# Minibinder substitutions against a ComR protein

The target was a bacterial ComR tetratricopeptide domain-containing protein.

Target sequence: MEKSYSTFEPYVKAMNRLMILSQDFQKKPIVDMLEAMCTLFHKRDKEKAIHLYDRAIICAQAFEDQVLEARISGEKERDLKTFEEMKS

Starting minibinder: MKRRAMKWLLKAMKMMKATLDDGAAKPTAVNSGKEGKEAVATGKALSDTLKRLIKEYEEVLAQ

This is the structural model for those sequences.
């Protein structure tokens, strides 16, 4: 049974549920980044993954968390480079 | 499976496990009644699944 994209959805749902219950909303950019990583790798959907990375960056900016913003931006660049290299 | 893809997925699984573990350990989640206890239990179950998958991937990559 192949469930590549749906394989990670329970993890994203659980992370969001715990974030909401703990009121630790500063974790939202991290959860969005992880969804982006799975979309890029599992679905191999580069365009959707870029939108999710960018949403994560915008969320980090909204929380004024410059360290997290830089971390997510770096992860986006490394992951996209890796994705393009894997196509070779 | 390509080793490059396995390394990439391994990175994502480790980060998801860390995020779930951190959320499940928060006092506000633990103390949110029945819903909180269920969310913590679910997070811990998924974290255990990730632990097994991480170990399996690391063993394959060590070959």
């Amino acid at each position: 049974m192949e469930k590549s994209y749906s394989t990670f959805e329970p993890y994203v749902k659980a992370m969001n549920r715990l974030m909401i219950l703990s009121q630790d909303f500063q974790k939202k950019p991290i959860v969005d980044m992880l969804e982006a990583m799975c979309t890029l790798f599992h679905k191999r959907d580069k365009e959707k993954a870029i939108h999710l990375y960018d949403r994560a960056i915008i969320c980090a900016q909204a929380f004024e968390d410059q360290v997290l913003e830089a971390r997510i931006s770096g992860e986006k660049e490394r992951d996209l480079k890796t994705f393009e290299e894997m196509k070779s | 499976m390509k080793r490059r893809a396995m390394k990439w997925l391994l990175k994502a699984m480790k980060m998801m496990k860390a995020t779930l573990d951190d959320g499940a350990a928060k006092p506000t989640a633990v103390n949110s009644g029945k819903e909180g206890k269920e969310a913590v239990a679910t997070g811990k179950a998924l974290s255990d699944t990730l632990k097994r998958l991480i170990k399996e991937y690391e063993e394959v990559l060590a070959q």

All structures and binding effects here came from computation, not experiment.

## L50Q

L50Q, in the binder's second helix, was predicted to impair binding severely relative to the starting design, the first baseline. Leu50 had rested against target Tyr11, whereas the mutant could not be placed reliably on the target. A polar amide is probably a poor replacement for a hydrocarbon chain beside this aromatic ring.

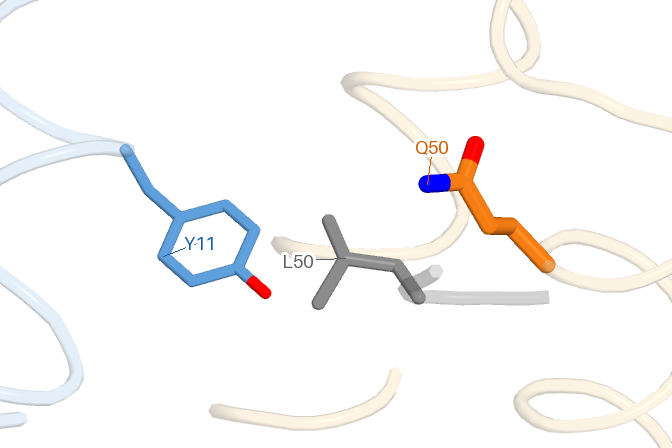
L50Q laid onto the baseline pose near target Tyr11, with the old side chain in gray, the new one in orange and the target in blue. Dashes in these pictures mark polar contacts in a single prediction; the text counts only contacts that most of the models share.

## K11E

The charge reversal K11E, in the first helix, was expected to hurt badly. Binder Lys11 had touched target Met37 and formed salt bridges with target Glu75 and Asp79. No dependable complex emerged with glutamate, plausibly because it turned attraction to those acids into repulsion.

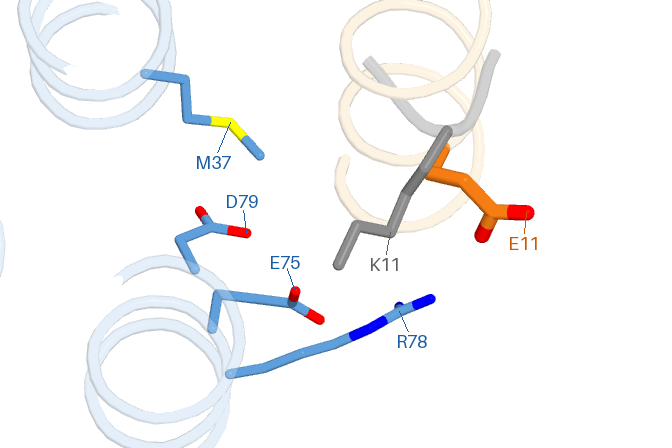
K11E with target Met37, Glu75, Arg78 and Asp79.

## L20M

The L20M mutant was far inferior by the score. Leu20, in the binder's first helix, had sat against target Ala14 and Met15, and with methionine the binding mode became uncertain. Both side chains are hydrophobic and similar in size, so leucine's branched shape may have mattered.

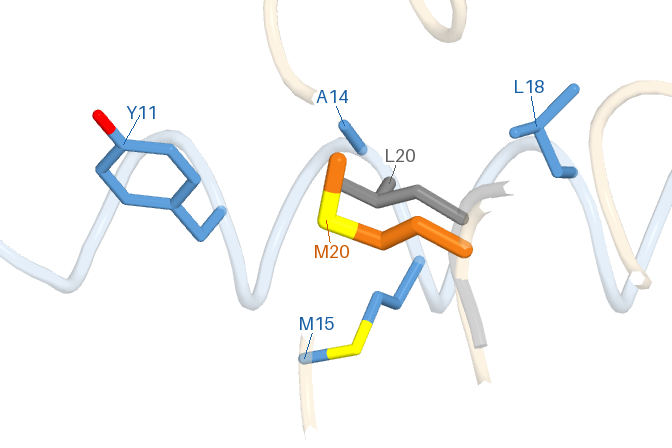
L20M superimposed on the baseline pose, with target Tyr11, Ala14, Met15 and Leu18.

## L20Y

At the same position, L20Y was predicted to be very harmful. Leucine's contacts with target Ala14 and Met15 gave way to no convincing arrangement. A rigid ring tipped with a hydroxyl presumably fitted poorly where a compact aliphatic group had been.

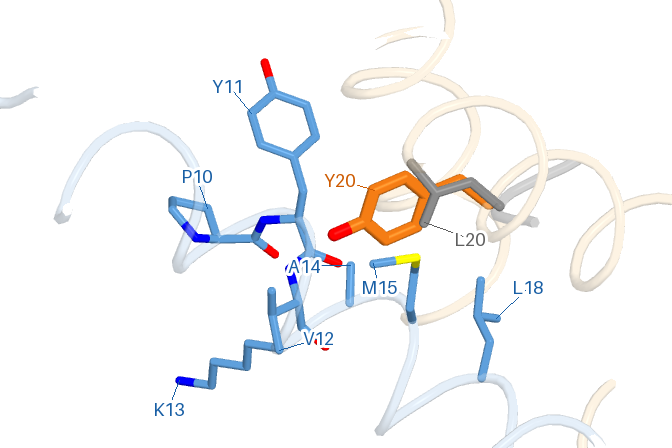
L20Y laid onto the baseline pose, with target Pro10 through Met15 and Leu18.

## L46V

L46V, in the second helix, was expected to hurt greatly. Binder Leu46 had leaned on target Tyr11, and the valine mutant had no well-defined position on the target. Valine is one carbon shorter and less favorable in helices, so lost reach or a less stable helix could have been responsible.

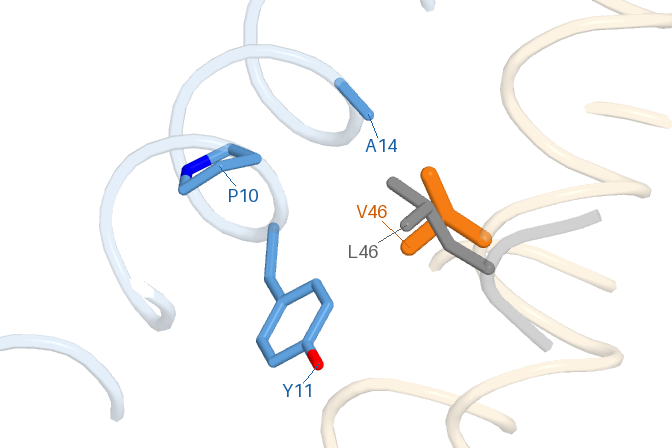
L46V beside target Pro10, Tyr11 and Ala14.

## A39T

By the score, A39T was far inferior, and the starting design remained the baseline. Ala39, in the binder's second helix, had lain against target Arg17. Threonine left the complex unresolved, perhaps because this design could not accommodate a polar, branched group so near the backbone.

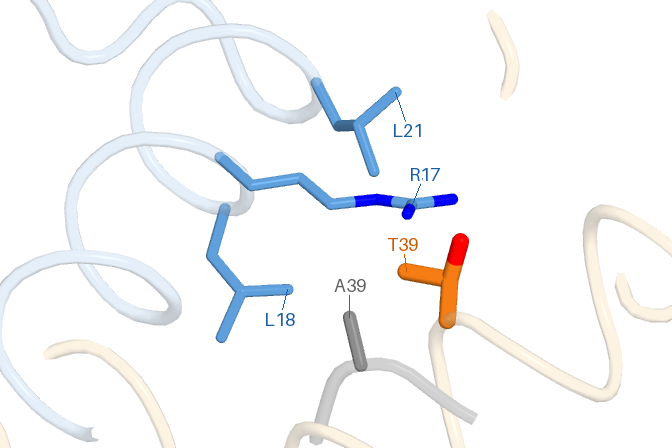
A39T with target Arg17, Leu18 and Leu21.

## K2S

K2S was predicted to improve binding and became the new baseline. Position 2 lay in the binder's N-terminal loop, where neither lysine nor serine kept a steady hold on the target. Elsewhere, binder Trp8 lost contact with target Phe83, binder Thr28 lost a hydrogen bond to the backbone of target Ser22, and binder Lys11 came near the like-charged target Arg78.

These shifts did not explain the gain. Serine often caps the start of a helix, but such a role here is only a conjecture.

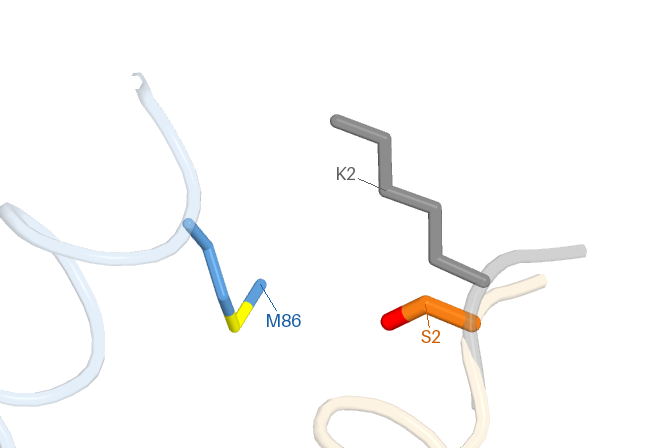
K2S shown with target Met86.

## K11I

On the K2S baseline, K11I was predicted to impair binding sharply. Binder Lys11 had still touched target Met37 and paired with target Glu75 and Asp79, while isoleucine yielded no trustworthy placement. Removing the charge fared poorly, as reversing it had, which suggested that attraction to the acids outweighed any repulsion from target Arg78.

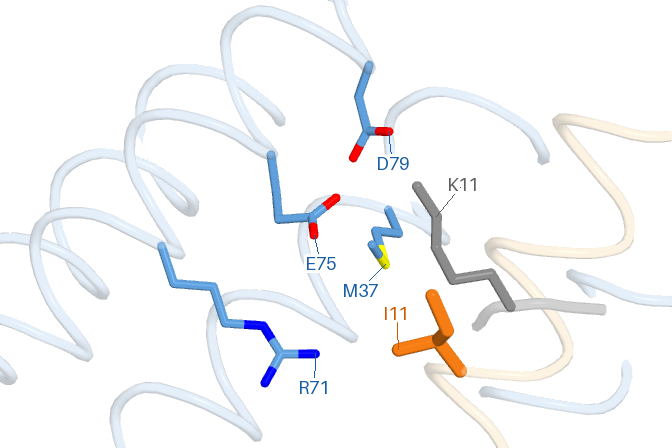
K11I with target Met37, Arg71, Glu75 and Asp79.

## A12L

A12L, in the first helix, was expected to hurt and was not kept. Binder Ala12 had only grazed target Leu34 and Met37. Leucine met target Met15, Lys27, Ile30 and Val31, but with the binder sitting differently. The larger side chain may not have fitted the original arrangement, so its new contacts were not simply additions to the old interface.

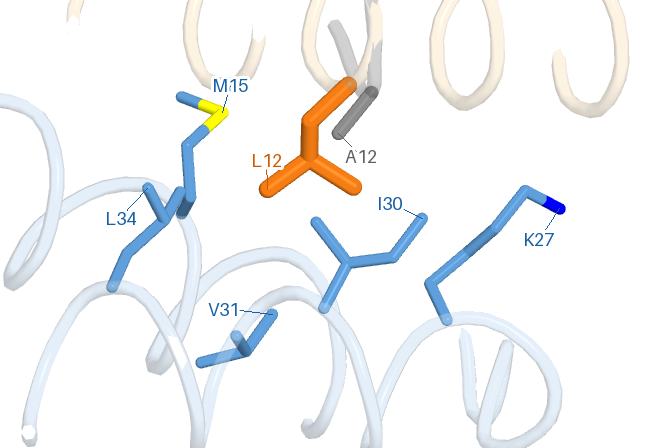
A12L with the old binder laid onto the new pose, among target Met15, Lys27, Ile30, Val31 and Leu34.

## L50E

The prediction for L50E was that it would be very harmful. Binder Leu50 had covered part of target Tyr11, and glutamate produced no credible complex. Together with L50Q, this pointed to a need for nonpolar surface here, since neutral and charged polar groups both fared badly.

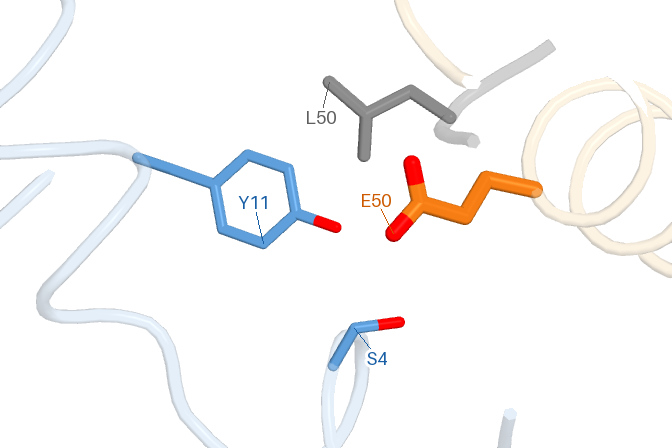
L50E overlaid on the baseline pose, with target Ser4 and Tyr11.

## T49L

T49L gave a mutant far inferior to the baseline by the score. Thr49, in the binder's second helix, had made only glancing contact with target Tyr11, yet with leucine the binder could not be positioned with confidence. So slight a contact did not explain so large a loss.

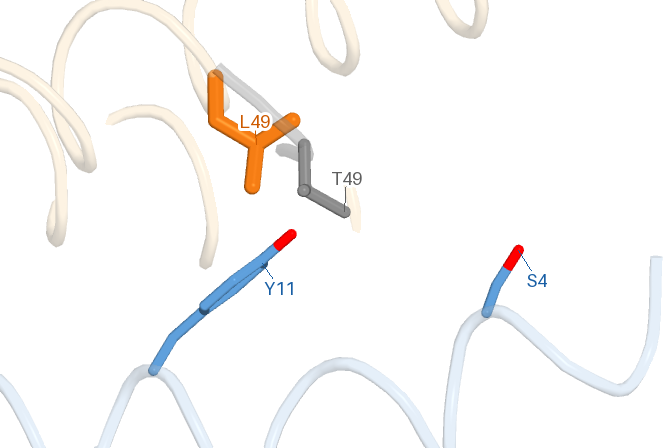
T49L near target Ser4 and Tyr11.

## A39D

A39D was predicted to impair binding heavily. Binder Ala39 had touched target Arg17, so aspartate might seem to offer a salt bridge, but no reliable binding mode appeared. Like threonine, aspartate is polar and a poorer helix former than alanine, and these costs may have outweighed any attraction.

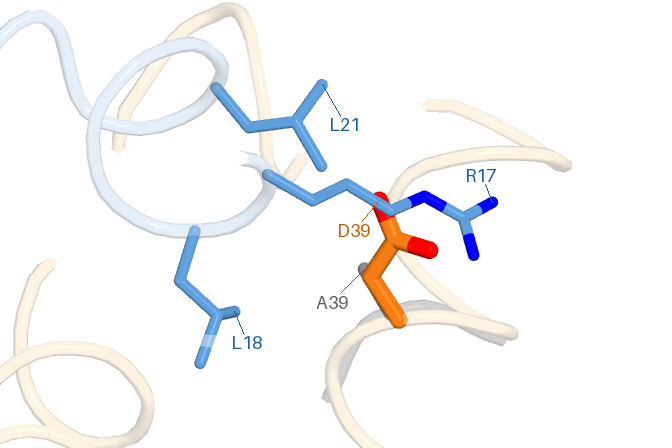
A39D laid onto the baseline pose, with target Arg17, Leu18 and Leu21.

## P27V

P27V, late in the first helix, was expected to help greatly, and the baseline became K2S/P27V. Binder Pro27 had made no lasting contact, whereas valine nestled against target Leu18, Leu21 and Ser22. Binder Met15 also gained contact with target Met37, while binder Lys26 lost its contact with target Ser22.

Valine probably supplied a hydrophobic partner for the two target leucines. It also has the backbone amide hydrogen that proline lacks, so a more regular helix could have contributed.

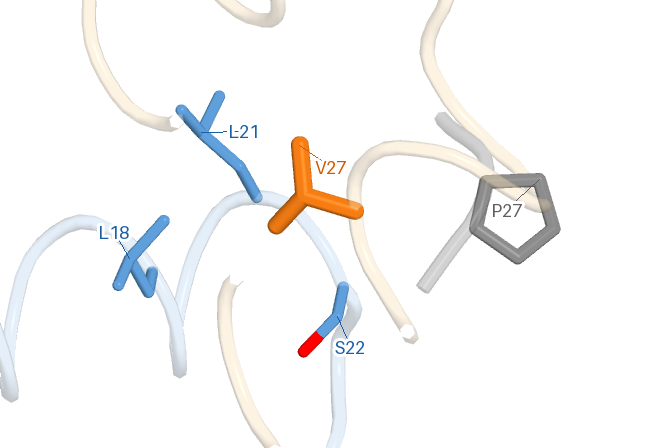
P27V with target Leu18, Leu21 and Ser22.

## V30L

V30L was predicted to be harmless but no real help, so the baseline stood. At this first-helix position, valine and leucine both touched target Ser22. The extra carbon found no new partner, consistent with the level outcome.

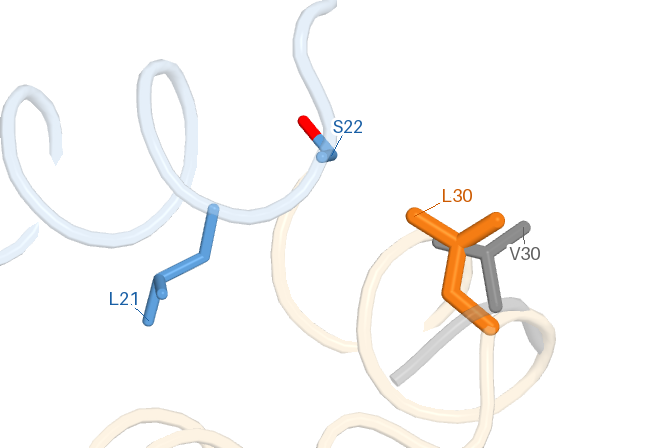
V30L beside target Leu21 and Ser22.

## W8K

The W8K mutant was superior by the score, making K2S/P27V/W8K the baseline. Trp8, in the binder's first helix, had spread across target Met37, Leu40, Phe41, Asp79 and Thr82, with a hydrogen bond to Asp79. Lysine kept the contacts with Phe41, Asp79 and Thr82 and formed salt bridges to target Glu75 and Asp79.

Its neighbors adjusted too. Binder Lys11 lost its salt bridge to target Asp79 and its packing against Glu75, though it still paired with that glutamate's charge. Target Met37 gained contact with binder Ala12 and lost it with binder Met15. Lysine likely suited this border between nonpolar and acidic surfaces because it offers both a hydrocarbon stem and a positive tip.

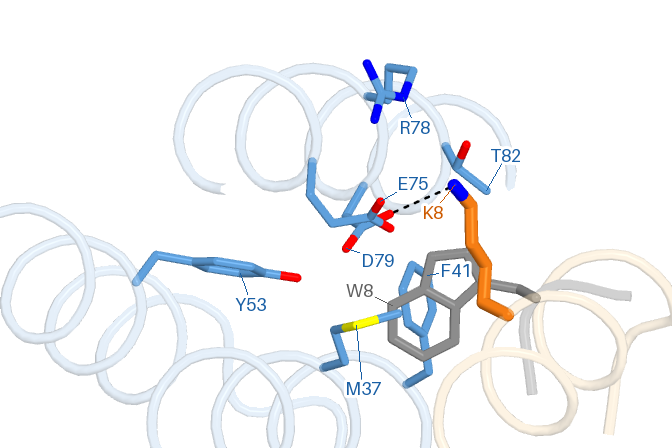
W8K among target Met37, Phe41, Glu75, Arg78, Asp79 and Thr82.

## M15L

M15L was expected neither to help nor to hurt, and was not adopted. Met15, in the binder's first helix, had contacted target Met33 and Leu34, while leucine contacted target Ile30 and Leu34. One hydrophobic contact apparently made up for another.

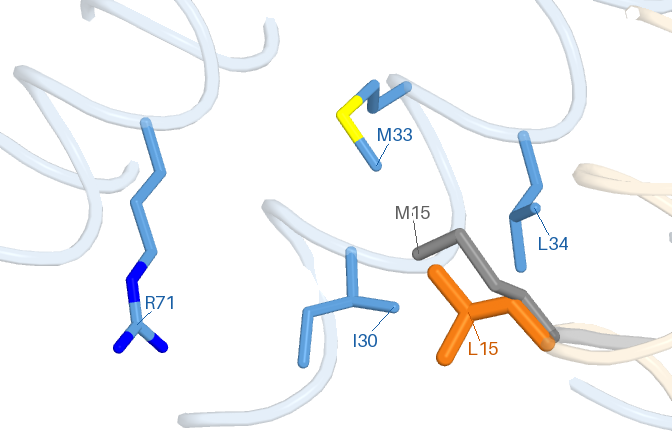
M15L with target Ile30, Met33, Leu34 and Arg71.

## N31L

By the score, N31L was about level with the baseline, which kept its asparagine. Binder Asn31, in the loop between the helices, had just brushed target Leu21, and leucine made fuller contact with it. The chemistry matched, but the contacts did not reveal why no benefit followed.

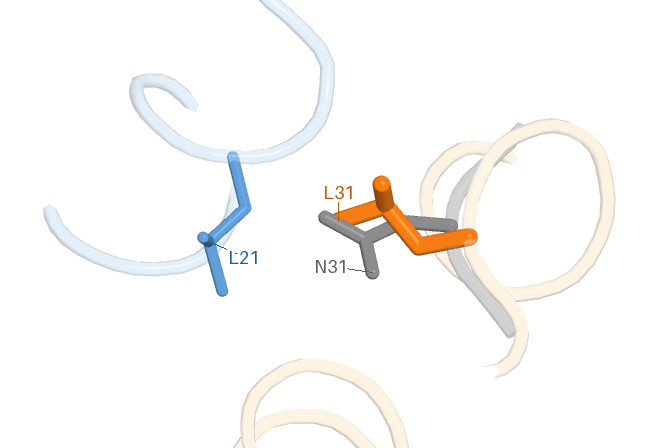
N31L next to target Leu21.

## A39W

A39W was predicted to leave binding about the same and was not carried forward. In this baseline, binder Ala39 only skimmed target Arg17, Leu18 and Leu21, whereas tryptophan lay across target Lys13, Ala14, Arg17 and Leu21.

Bulk alone therefore seemed an unlikely reason for the losses with threonine and aspartate, and their polarity or weak helix preference fitted better. Those mutants were made on earlier baselines, however, so the comparison was imperfect.

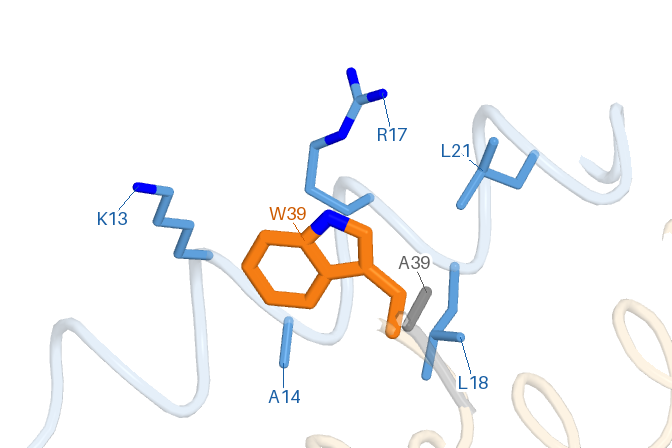
A39W with target Lys13, Ala14, Arg17, Leu18 and Leu21.

## L20Q

L20Q was expected to hurt severely and was set aside. Binder Leu20 had remained against target Ala14 and Met15, and glutamine left the binder's placement in doubt. With flexible, aromatic and polar replacements all faring badly, this site appeared to require both leucine's shape and its hydrophobicity.

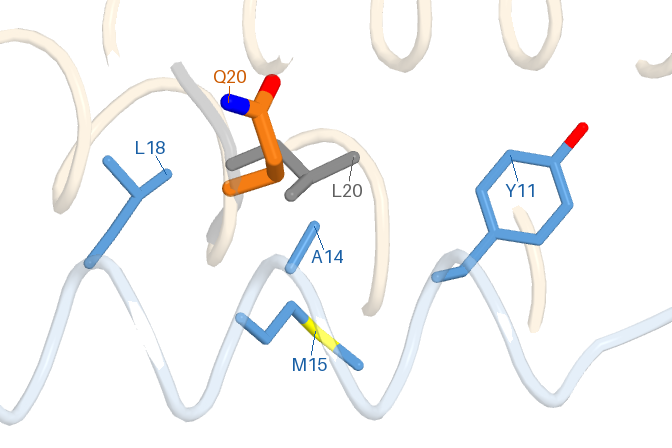
L20Q superimposed on the baseline pose, with target Tyr11, Ala14, Met15 and Leu18.

## K2S/P27V/W8K

The best design overall was K2S/P27V/W8K. It was far superior to the start by the score, and its interface was predicted with confidence.

Final sequence: MSRRAMKKLLKAMKMMKATLDDGAAKVTAVNSGKEGKEAVATGKALSDTLKRLIKEYEEVLAQ

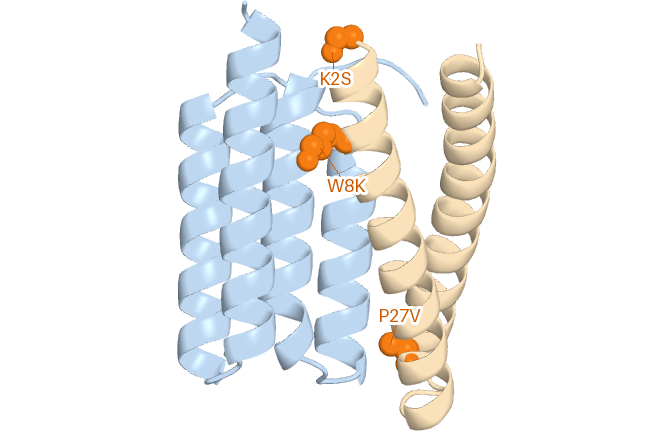
The whole final complex, with the target in pale blue, the binder in pale orange and the K2S/P27V/W8K side chains as orange spheres.

## What the predictions favored

The predictions favored aliphatic side chains on the target's nonpolar patches: binder Leu20 against target Ala14 and Met15, binder Leu46 and Leu50 against target Tyr11, and valine rather than proline at binder position 27 against target Leu18, Leu21 and Ser22. They also favored lysines at binder positions 8 and 11, facing the acidic patch of target Glu75 and Asp79. Serine was preferred to lysine at position 2, without any steady contact.

Other contacts in the final model were never tested by substitution. Binder Leu9 and Met16 both met target Phe8 and Cys38, and binder Arg4, Asp22, Lys26 and Glu35 formed salt bridges with target Glu85, Lys27, Asp24 and Arg17, respectively.

Leucine at binder position 15, 30 or 31 and tryptophan at 39 were tolerated without gain. The changes to avoid, according to the predictions, were replacing Leu20, shortening Leu46, making position 50 polar, removing the positive charge at 11, placing threonine or aspartate at 39, and enlarging position 12 or 49 to leucine.